Design review of a nanobody against a bacterial pilus formation protein

The target was a bacterial protein containing a pilus formation N-terminal domain, and the sequence used may be only one domain of it. Its binding site lay across several beta strands and their adjoining loops.

Target sequence: MNFLLMLGLILSPVGLSKSAKTYLMDEKTMALVRVGTGHSTVLSFPSKPQKVVLGNKGLFGVEYIENDLAITSLKGSSRSNLFVYLEKERFGFDLVGEAGSGDEIIFVKRKVGPHEAKH

Starting nanobody: QVQLVESGGGLVQAGGSLRLSCTASGYGADIGAMAWYRQAPGKERELVAAIFRMGITKYADSVKGRFTISRDNTKNTVSLQMDSLKPEDTAVYYCNASAIDSDTGLPLDFWGQGTQVTVSS

Predicted structure:
């Protein structure tokens, strides 16, 4: 004798996937991006940025590689706008510097089709 | 203008190691991300590894766990430690530095002349 029925409970998996945000945007959208002081937030675009316009260089730093734009907050409790031009479209963002880690990775995707958006 | 000077390439046996180094010098742009690209004969240039000023890194899947990128921001030097080298790592390796022009907002890319890495069986 010495049979134990204890195996059933260990098969209940609790798995959480890592999160990343996806923003569906058009040229009318201004999306909020929260950047932690001393941290970077990555915006991942569908194609390489052609031009980057930052409202306040003293408050945020911007770097790029390929389709990724890294934004660093230089001062806490700060705000700026940011416009990123791709070949055929522009995306607008409101940057907010804050304590903590902020957003990590945001995938930027274009809103598609008349069937999905009202005109 | 920004100049990139590369060093550390050469011939090595499979399983060996090399360390590439690149220093950005010259007048001008606040250097942002720095990277290593490679191009093998008959293939397109590909990103190998990149590093942002704050230390976030990105690697091609084919080199993860074998290559390590690092940088010294005070000297604008980027290094690529390449361990467990394979014959398929044979390529010309190019240093890249990027910036965003503060007056125009245009992305700027600067490239080294390339350094040959050859991995023999």
């Amino acid at each position: 004798m010495n049979f134990l029925l204890m195996l059933g409970l260990i098969l209940s998996p609790v798995g959480l996937s890592k999160s990343a945000k996806t923003y569906l945007m058009d040229e009318k959208t201004m999306a909020l991006v929260r950047v932690g002081t001393g941290h970077s937030t990555v915006l991942s675009f569908p194609s390489k940025p052609q031009k980057v316009v930052l409202g306040n260089k003293g408050l945020f730093g911007v770097e790029y590689i390929e389709n990724d734009l890294a934004i660093t907050s230089l001062k806490g409790s700060s705000r700026s706008n940011l416009f990123v031009y791709l070949e055929k479209e522009r995306f607008g963002f409101d940057l907010v510097g804050e304590a903590g880690s902020g957003d990590e990775i945001i995938f930027v995707k274009r809103k598609v089709g008349p069937h999905e958006a009202k005109h | 203008q920004v100049q990139l000077v590369e060093s550390g390439g050469g011939l090595v046996q499979a399983g060996g190691s090399l360390r590439l180094s690149c220093t950005a010098s010259g007048y001008g742009a606040d250097i942002g991300a720095m990277a290593w690209y490679r191009q093998a004969p008959g293939k397109e240039r590909e990103l190998v590894a990149a590093i942002f000023r704050m230390g976030i890194t990105k690697y091609a899947d084919s080199v993860k766990g074998r290559f390590t990128i690092s940088r010294d921001n005070t000297k604008n030097t980027v290094s690529l430690q390449m361990d467990s080298l394979k014959p398929e790592d044979t390529a010309v390796y190019y240093c890249n530095a990027s910036a965003i022009d503060s007056d125009t907002g245009l992305p700027l890319d600067f490239w080294g002349q390339g350094t040959q890495v050859t991995v023999s069986s």

Numbering is sequential along each chain rather than by an antibody scheme, and residues are the binder's unless marked as the target's. All structures and outcomes were computed predictions, not measurements, and real binding may differ.

At the start, Phe52 in CDR2 rested on target Glu63, Tyr64, Ile65 and Ala70, while CDR3 covered target Tyr64 and the strand from Gln50 to Val52. Each variant was made from the best design so far, called the parent sequence.

1. Met54Arg/Ile56Leu/Pro107Ala was predicted to bind more tightly and became the parent sequence. In CDR3, Ala107 kept proline's packing against target Gln50 and Tyr64 and added a backbone hydrogen bond with target Gln50. Proline lacks an amide hydrogen to donate, so this bond plausibly helped, although no substitution was isolated. In CDR2, Arg54 stayed against target Thr72 but lost the packing on target Gly38, and Leu56 left target Ser40 to graze target Val42.

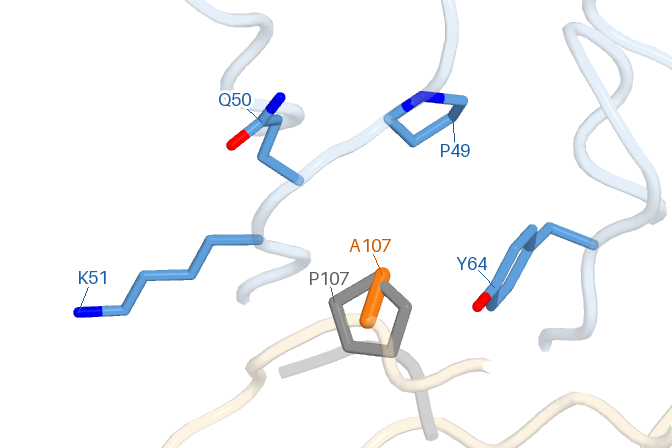
Pro107Ala beside target Gln50 and Tyr64, with the old side chain gray, the new one orange and target residues blue. Each close-up shows one of several predicted models, with close polar atoms joined by dashes; a bond that most other predictions lack is treated as absent in the text.

2. For Ala33Gln/Asn96Asp, predicted binding was far lower. Ala33 in CDR1 had hydrogen-bonded through its backbone to target Glu63, and Asn96 in CDR3 had brushed target Ile65. The variant could not be placed reliably, so crowding at 33 and an unfavorable charge at 96 remained only possibilities.

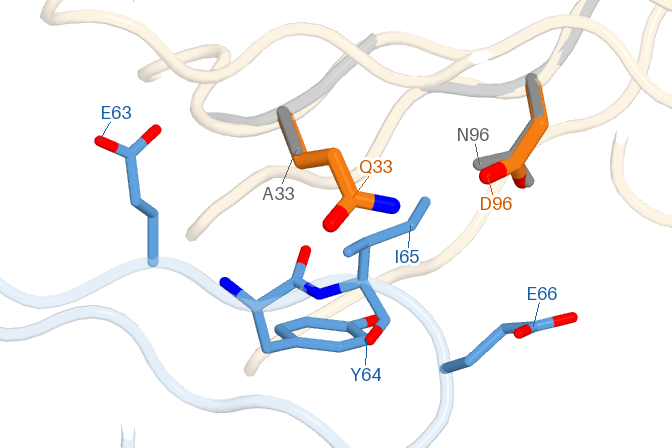
Ala33Gln/Asn96Asp laid onto the parent's pose, near target Glu63 to Glu66.

3. Arg53Lys/Ser98Gly was modelled as on par with the parent sequence, which was kept. The hydrogen bond from CDR2 position 53 to target Glu63 used the binder's backbone and survived. Gly98 in CDR3 gave up serine's hydrogen bond and most of its contact with target Tyr64, suggesting that neither was essential.

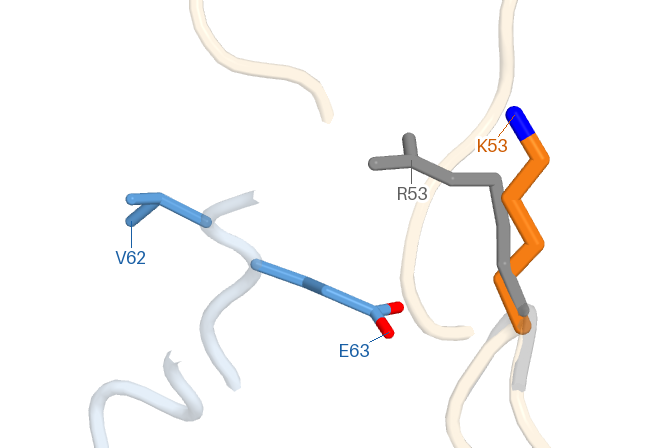
Arg53Lys beside target Val62 and Glu63.

4. With Leu56Tyr/Ile100Tyr/Gly105Trp, the binder ranked below the parent sequence in predicted binding. In CDR3, Tyr100 kept isoleucine's contacts with target Val52, Val62 and Tyr64, reached further residues including target Leu69, and hydrogen-bonded to the backbone of target Pro49. Trp105 kept its backbone bond with target Val52 and spread onto target Lys51, Leu54 and Lys57, while Tyr56 found no lasting partner. The added contacts did not explain the loss, though the rings may have been costly to accommodate.

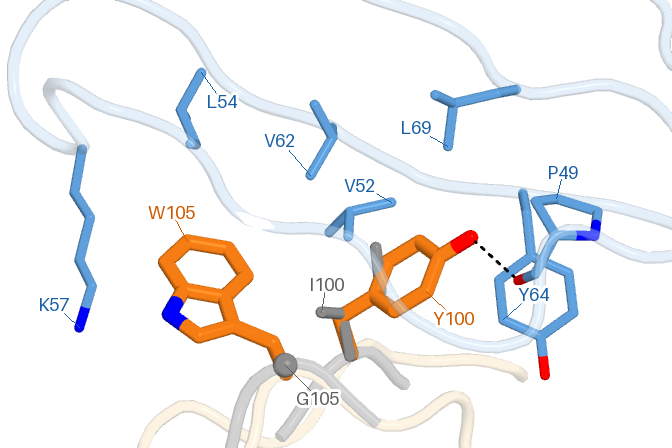
Ile100Tyr/Gly105Trp among target Pro49, Val52, Leu54, Lys57, Val62, Tyr64 and Leu69.

5. Introducing Phe52Leu/Arg54Ser/Leu108Lys left predicted affinity about the same, and the parent sequence stayed. Of phenylalanine's contacts, Leu52 retained only target Glu63, and Ser54 merely skimmed target Thr72 and its neighbors. Lys108 in CDR3 preserved the backbone bond to target Tyr64, although Ser98 lost its own bond to that residue. The contacts did not show why this thinner interface fared as well.

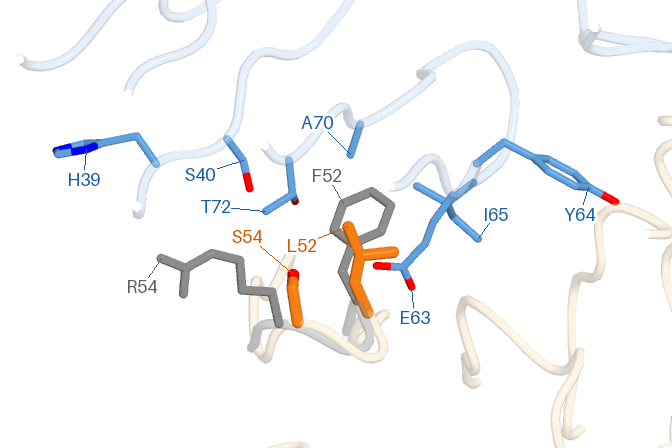
Phe52Leu/Arg54Ser near target Ser40, Glu63, Tyr64, Ile65, Ala70 and Thr72.

6. Following Phe52Leu/Arg53Leu/Leu108Lys, the target was expected to be bound about as well as by the parent sequence, which was retained. Leu52 again packed only against target Glu63, while Leu53 and Lys108 kept their backbone bonds to target Glu63 and Tyr64, respectively. A positive charge at 53 thus seemed unnecessary, despite the acidic neighbor.

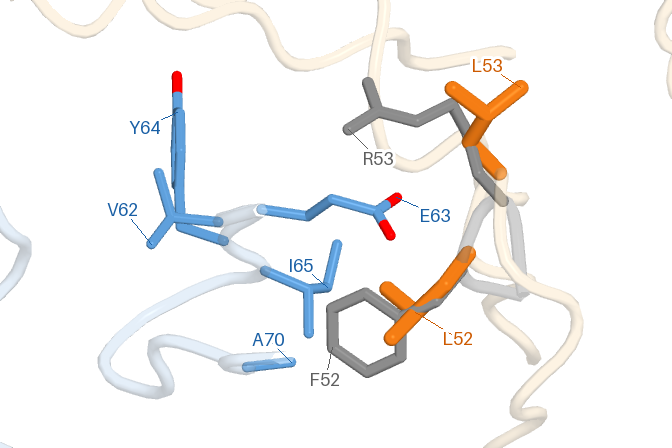
Phe52Leu/Arg53Leu near target Val62 to Ile65 and Ala70.

7. Arg53Gly/Ala107Arg was predicted to bind much more loosely. Gly53 still bonded to target Glu63. Arg107 kept alanine's contacts and added hydrogen bonds to the backbone of target Pro49 and Glu66, but brought its positive charge close to target Lys48. Meanwhile Ile100 came off target Val52, and Phe52 off target Tyr64. Bulk and repulsion at 107 were plausible causes, though glycine's flexibility could have contributed.

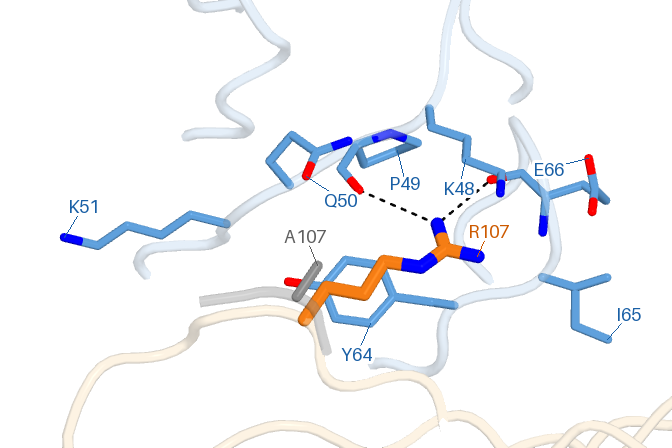
Ala107Arg among target Lys48, Pro49, Gln50, Tyr64 and Glu66.

8. For Arg53His/Gly105Phe/Asp109Trp, computed binding was lower. His53 and Phe105 kept their backbone bonds, and Phe105 also leaned on target Val53. In CDR3, Trp109 still hydrogen-bonded to target Tyr64 but exchanged aspartate's salt bridge with target Lys48 for packing on target Lys48 and Glu66. Ser102 lost its backbone bond to target Lys57, suggesting that the large rings disturbed the loop.

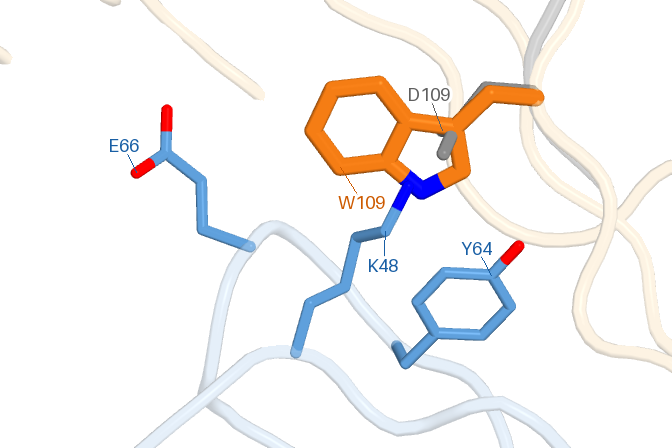
Asp109Trp beside target Lys48, Tyr64 and Glu66.

9. Gly105Ala/Asp109Gln was modelled as the tighter binder and became the new parent sequence. Ala105 kept the backbone bond with target Val52, whereas Gln109 only grazed target Lys48 and Tyr64, giving up aspartate's salt bridge and hydrogen bond. These contacts did not account for the gain. Alanine may have stiffened CDR3 with little added bulk, or glutamine may have been easier to withdraw from water than a charged group.

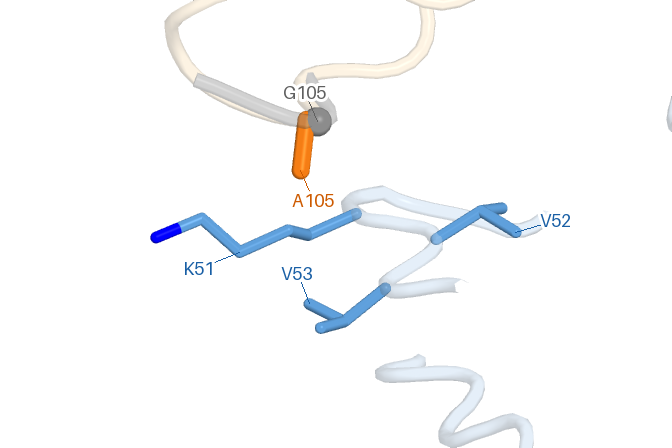
Gly105Ala beside target Lys51, Val52 and Val53.

10. With Ser98Val/Ala107Trp/Gln109Phe, the binder ranked far below the new parent sequence in predicted binding. Val98 and Phe109 both lay against target Tyr64. Trp107 reached target Pro49, Val52 and Leu69 but lost the backbone bond with target Gln50, and Ile100 lost its packing on target Val52, Val62 and Tyr64. Tryptophan probably displaced the isoleucine from this hydrophobic patch, though it was not tested alone.

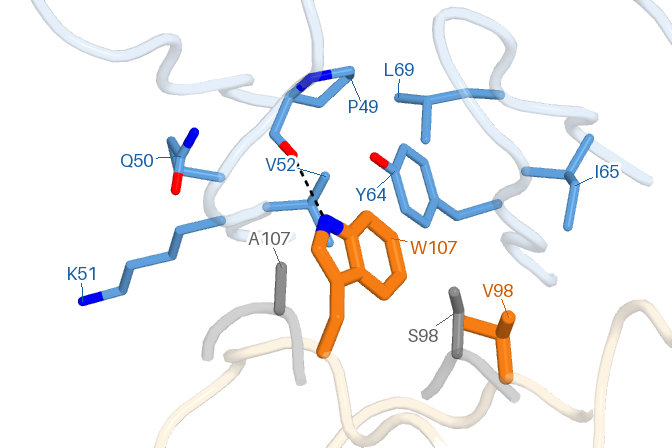
Ser98Val/Ala107Trp among target Pro49, Gln50, Val52, Tyr64 and Leu69.

11. Introducing Gly32Arg/Arg54Gln sharply lowered predicted affinity. Gly32 in CDR1 had lightly touched target Glu63, and in this parent Arg54 had both hydrogen-bonded to the backbone of target Gly38 and rested on target Thr72. No dependable complex emerged. Since serine had been tolerated at 54, the long side chain at 32 was the likelier cause.

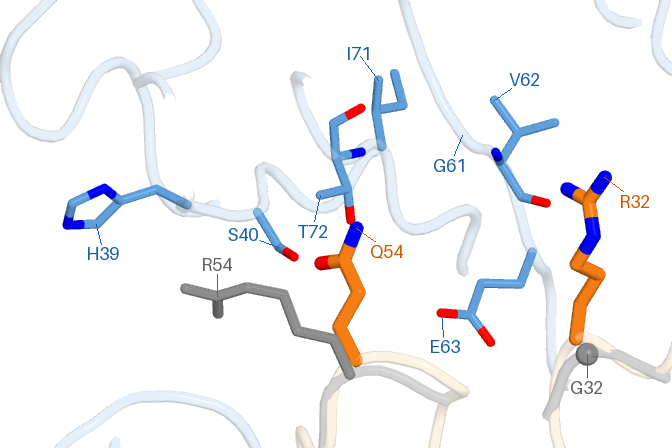
Gly32Arg/Arg54Gln laid onto the parent's pose, near target His39, Ser40, Glu63 and Thr72.

12. Following Phe52His/Ala107Leu, the target was expected to be bound far less well. The substitutions put a more polar ring where Phe52 had covered target Ile65 and Ala70, and a larger side chain where Ala107 had met target Gln50 and Tyr64. Either could have hurt, but the variant's placement was too uncertain to reveal new contacts.

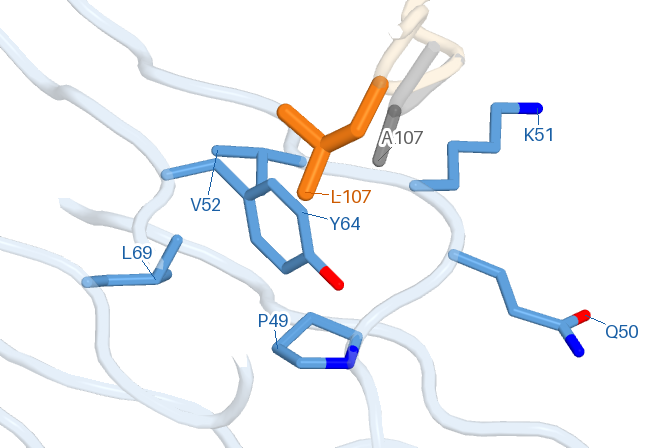
Ala107Leu near target Gln50, Val52, Tyr64 and Leu69.

13. Ala33Phe/Leu106Tyr was predicted to bind much more loosely. Ala33 had bonded to target Glu63, and Leu106 in CDR3 had lain along target Lys51. As in variant 2, enlarging residue 33 coincided with the loss of any convincing binding mode. This suggested little room there, without clearing Tyr106.

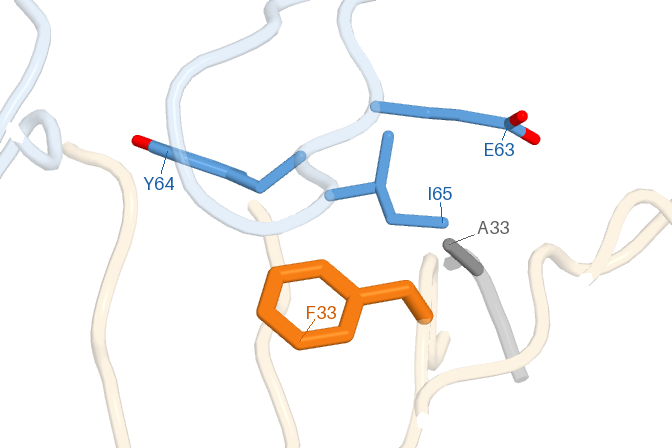
Ala33Phe near target Glu63, Tyr64 and Ile65.

14. For Ala107Leu/Leu108Pro, computed binding was lower. Leu107 spread along target Pro49 to Val52, and its backbone bonded to target Tyr64 instead of target Gln50. Pro108 kept its backbone bond to target Tyr64, and Ala99 gained one. The wider contact apparently did not make up for alanine's close fit against the strand, though proline may also have strained the loop.

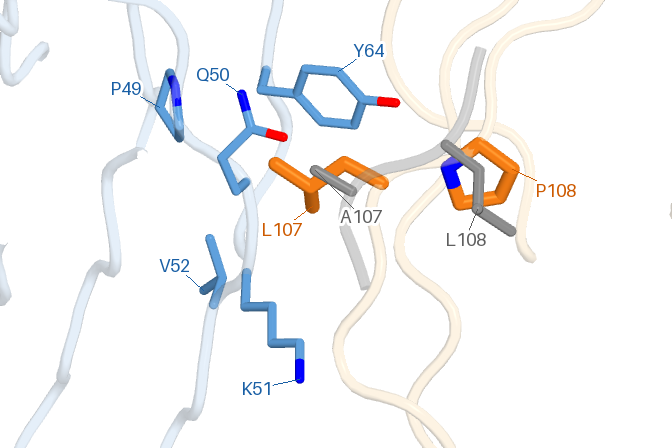
Ala107Leu/Leu108Pro beside target Pro49 to Val52 and Tyr64.

15. Tyr59Phe/Leu106Ile was modelled as level with the parent sequence and was not carried forward. Neither ring at CDR2 position 59 engaged the target consistently. Ile106 only brushed target Gln50 and Lys51, so leucine's firmer packing on that lysine probably contributed little.

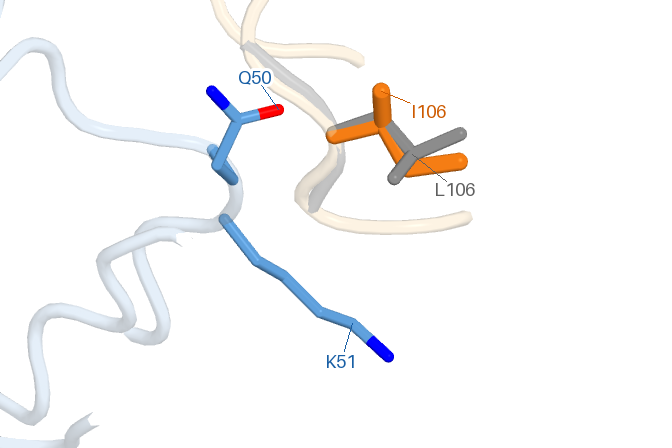
Leu106Ile beside target Gln50 and Lys51.

16. With Arg53Tyr/Thr57Val/Tyr59Phe, the binder ranked alongside the parent sequence in predicted binding and did not replace it. Tyr53 lost arginine's packing on target Glu63 but kept the backbone bond, and the backbone of Arg54 gained a bond to the same residue. CDR2 positions 57 and 59 had no persistent target contact before or after, consistent with their tolerance.

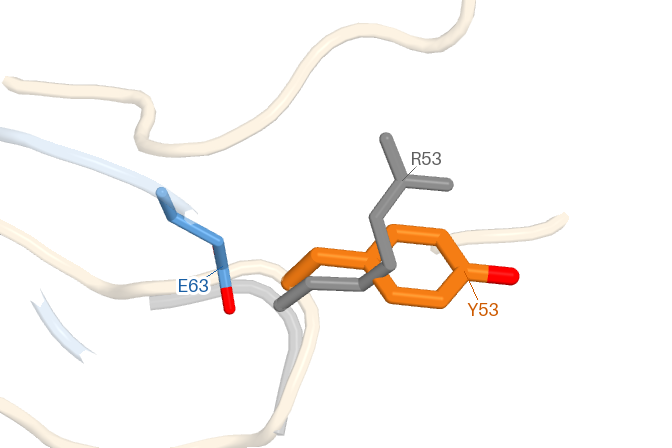
Arg53Tyr beside target Glu63.

17. Introducing Ala35Val/Phe52Asn greatly lowered predicted affinity. Val35 in CDR1 grazed target Ile65 as alanine had, but Asn52 reduced phenylalanine's broad packing to a faint contact with target Glu63, and the binder shifted on the target. Since leucine had been tolerated and the histidine variant had fared badly, polarity at 52 was the likely problem, although Val35 could not be excluded.

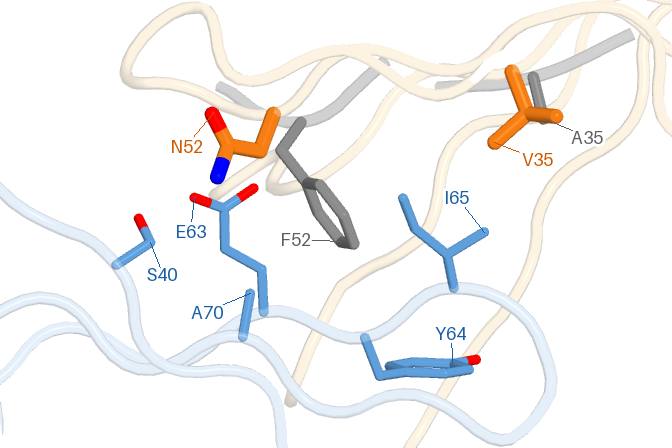
Ala35Val/Phe52Asn near target Ser40, Glu63, Tyr64, Ile65 and Ala70.

The best design overall was variant 9, carrying Met54Arg/Ile56Leu/Gly105Ala/Pro107Ala/Asp109Gln. It was predicted to bind better than the starting nanobody, with a confidently modelled interface.

Final sequence: QVQLVESGGGLVQAGGSLRLSCTASGYGADIGAMAWYRQAPGKERELVAAIFRRGLTKYADSVKGRFTISRDNTKNTVSLQMDSLKPEDTAVYYCNASAIDSDTALALQFWGQGTQVTVSS

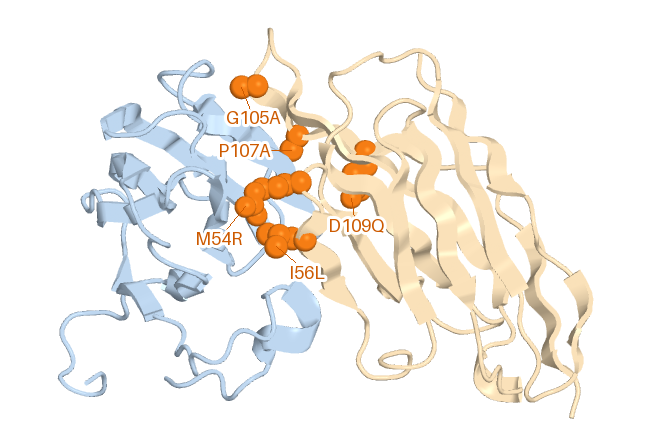
The whole final complex, with the target pale blue, the binder pale orange and side chains that differ from the start as orange spheres.

The predictions favored a binder that brought its backbone close to the target's strands and covered the nonpolar surface around target Tyr64. That meant alanine at 105 and 107, pairing with the backbone of target Val52 and Gln50, and small residues at 32 and 33 beside target Glu63. It also meant a hydrophobic residue at 52, phenylalanine or leucine, and Ile100 seated on target Val52, Val62 and Tyr64. The hydrogen bond from Tyr37 to target Glu66 and the salt bridge from Lys58 to target Asp68 persisted but were never tested.

Positions 53 and 108 bonded through their backbones and accepted other side chains, and neutral glutamine served at 109 without a salt bridge. The predictions disfavored variants with polar residues at 52, aromatic rings at 100, 105 or 109, or bulky side chains at 32, 33 or 107, even when these added contacts. Because substitutions always came in groups, each of these preferences remained an inference.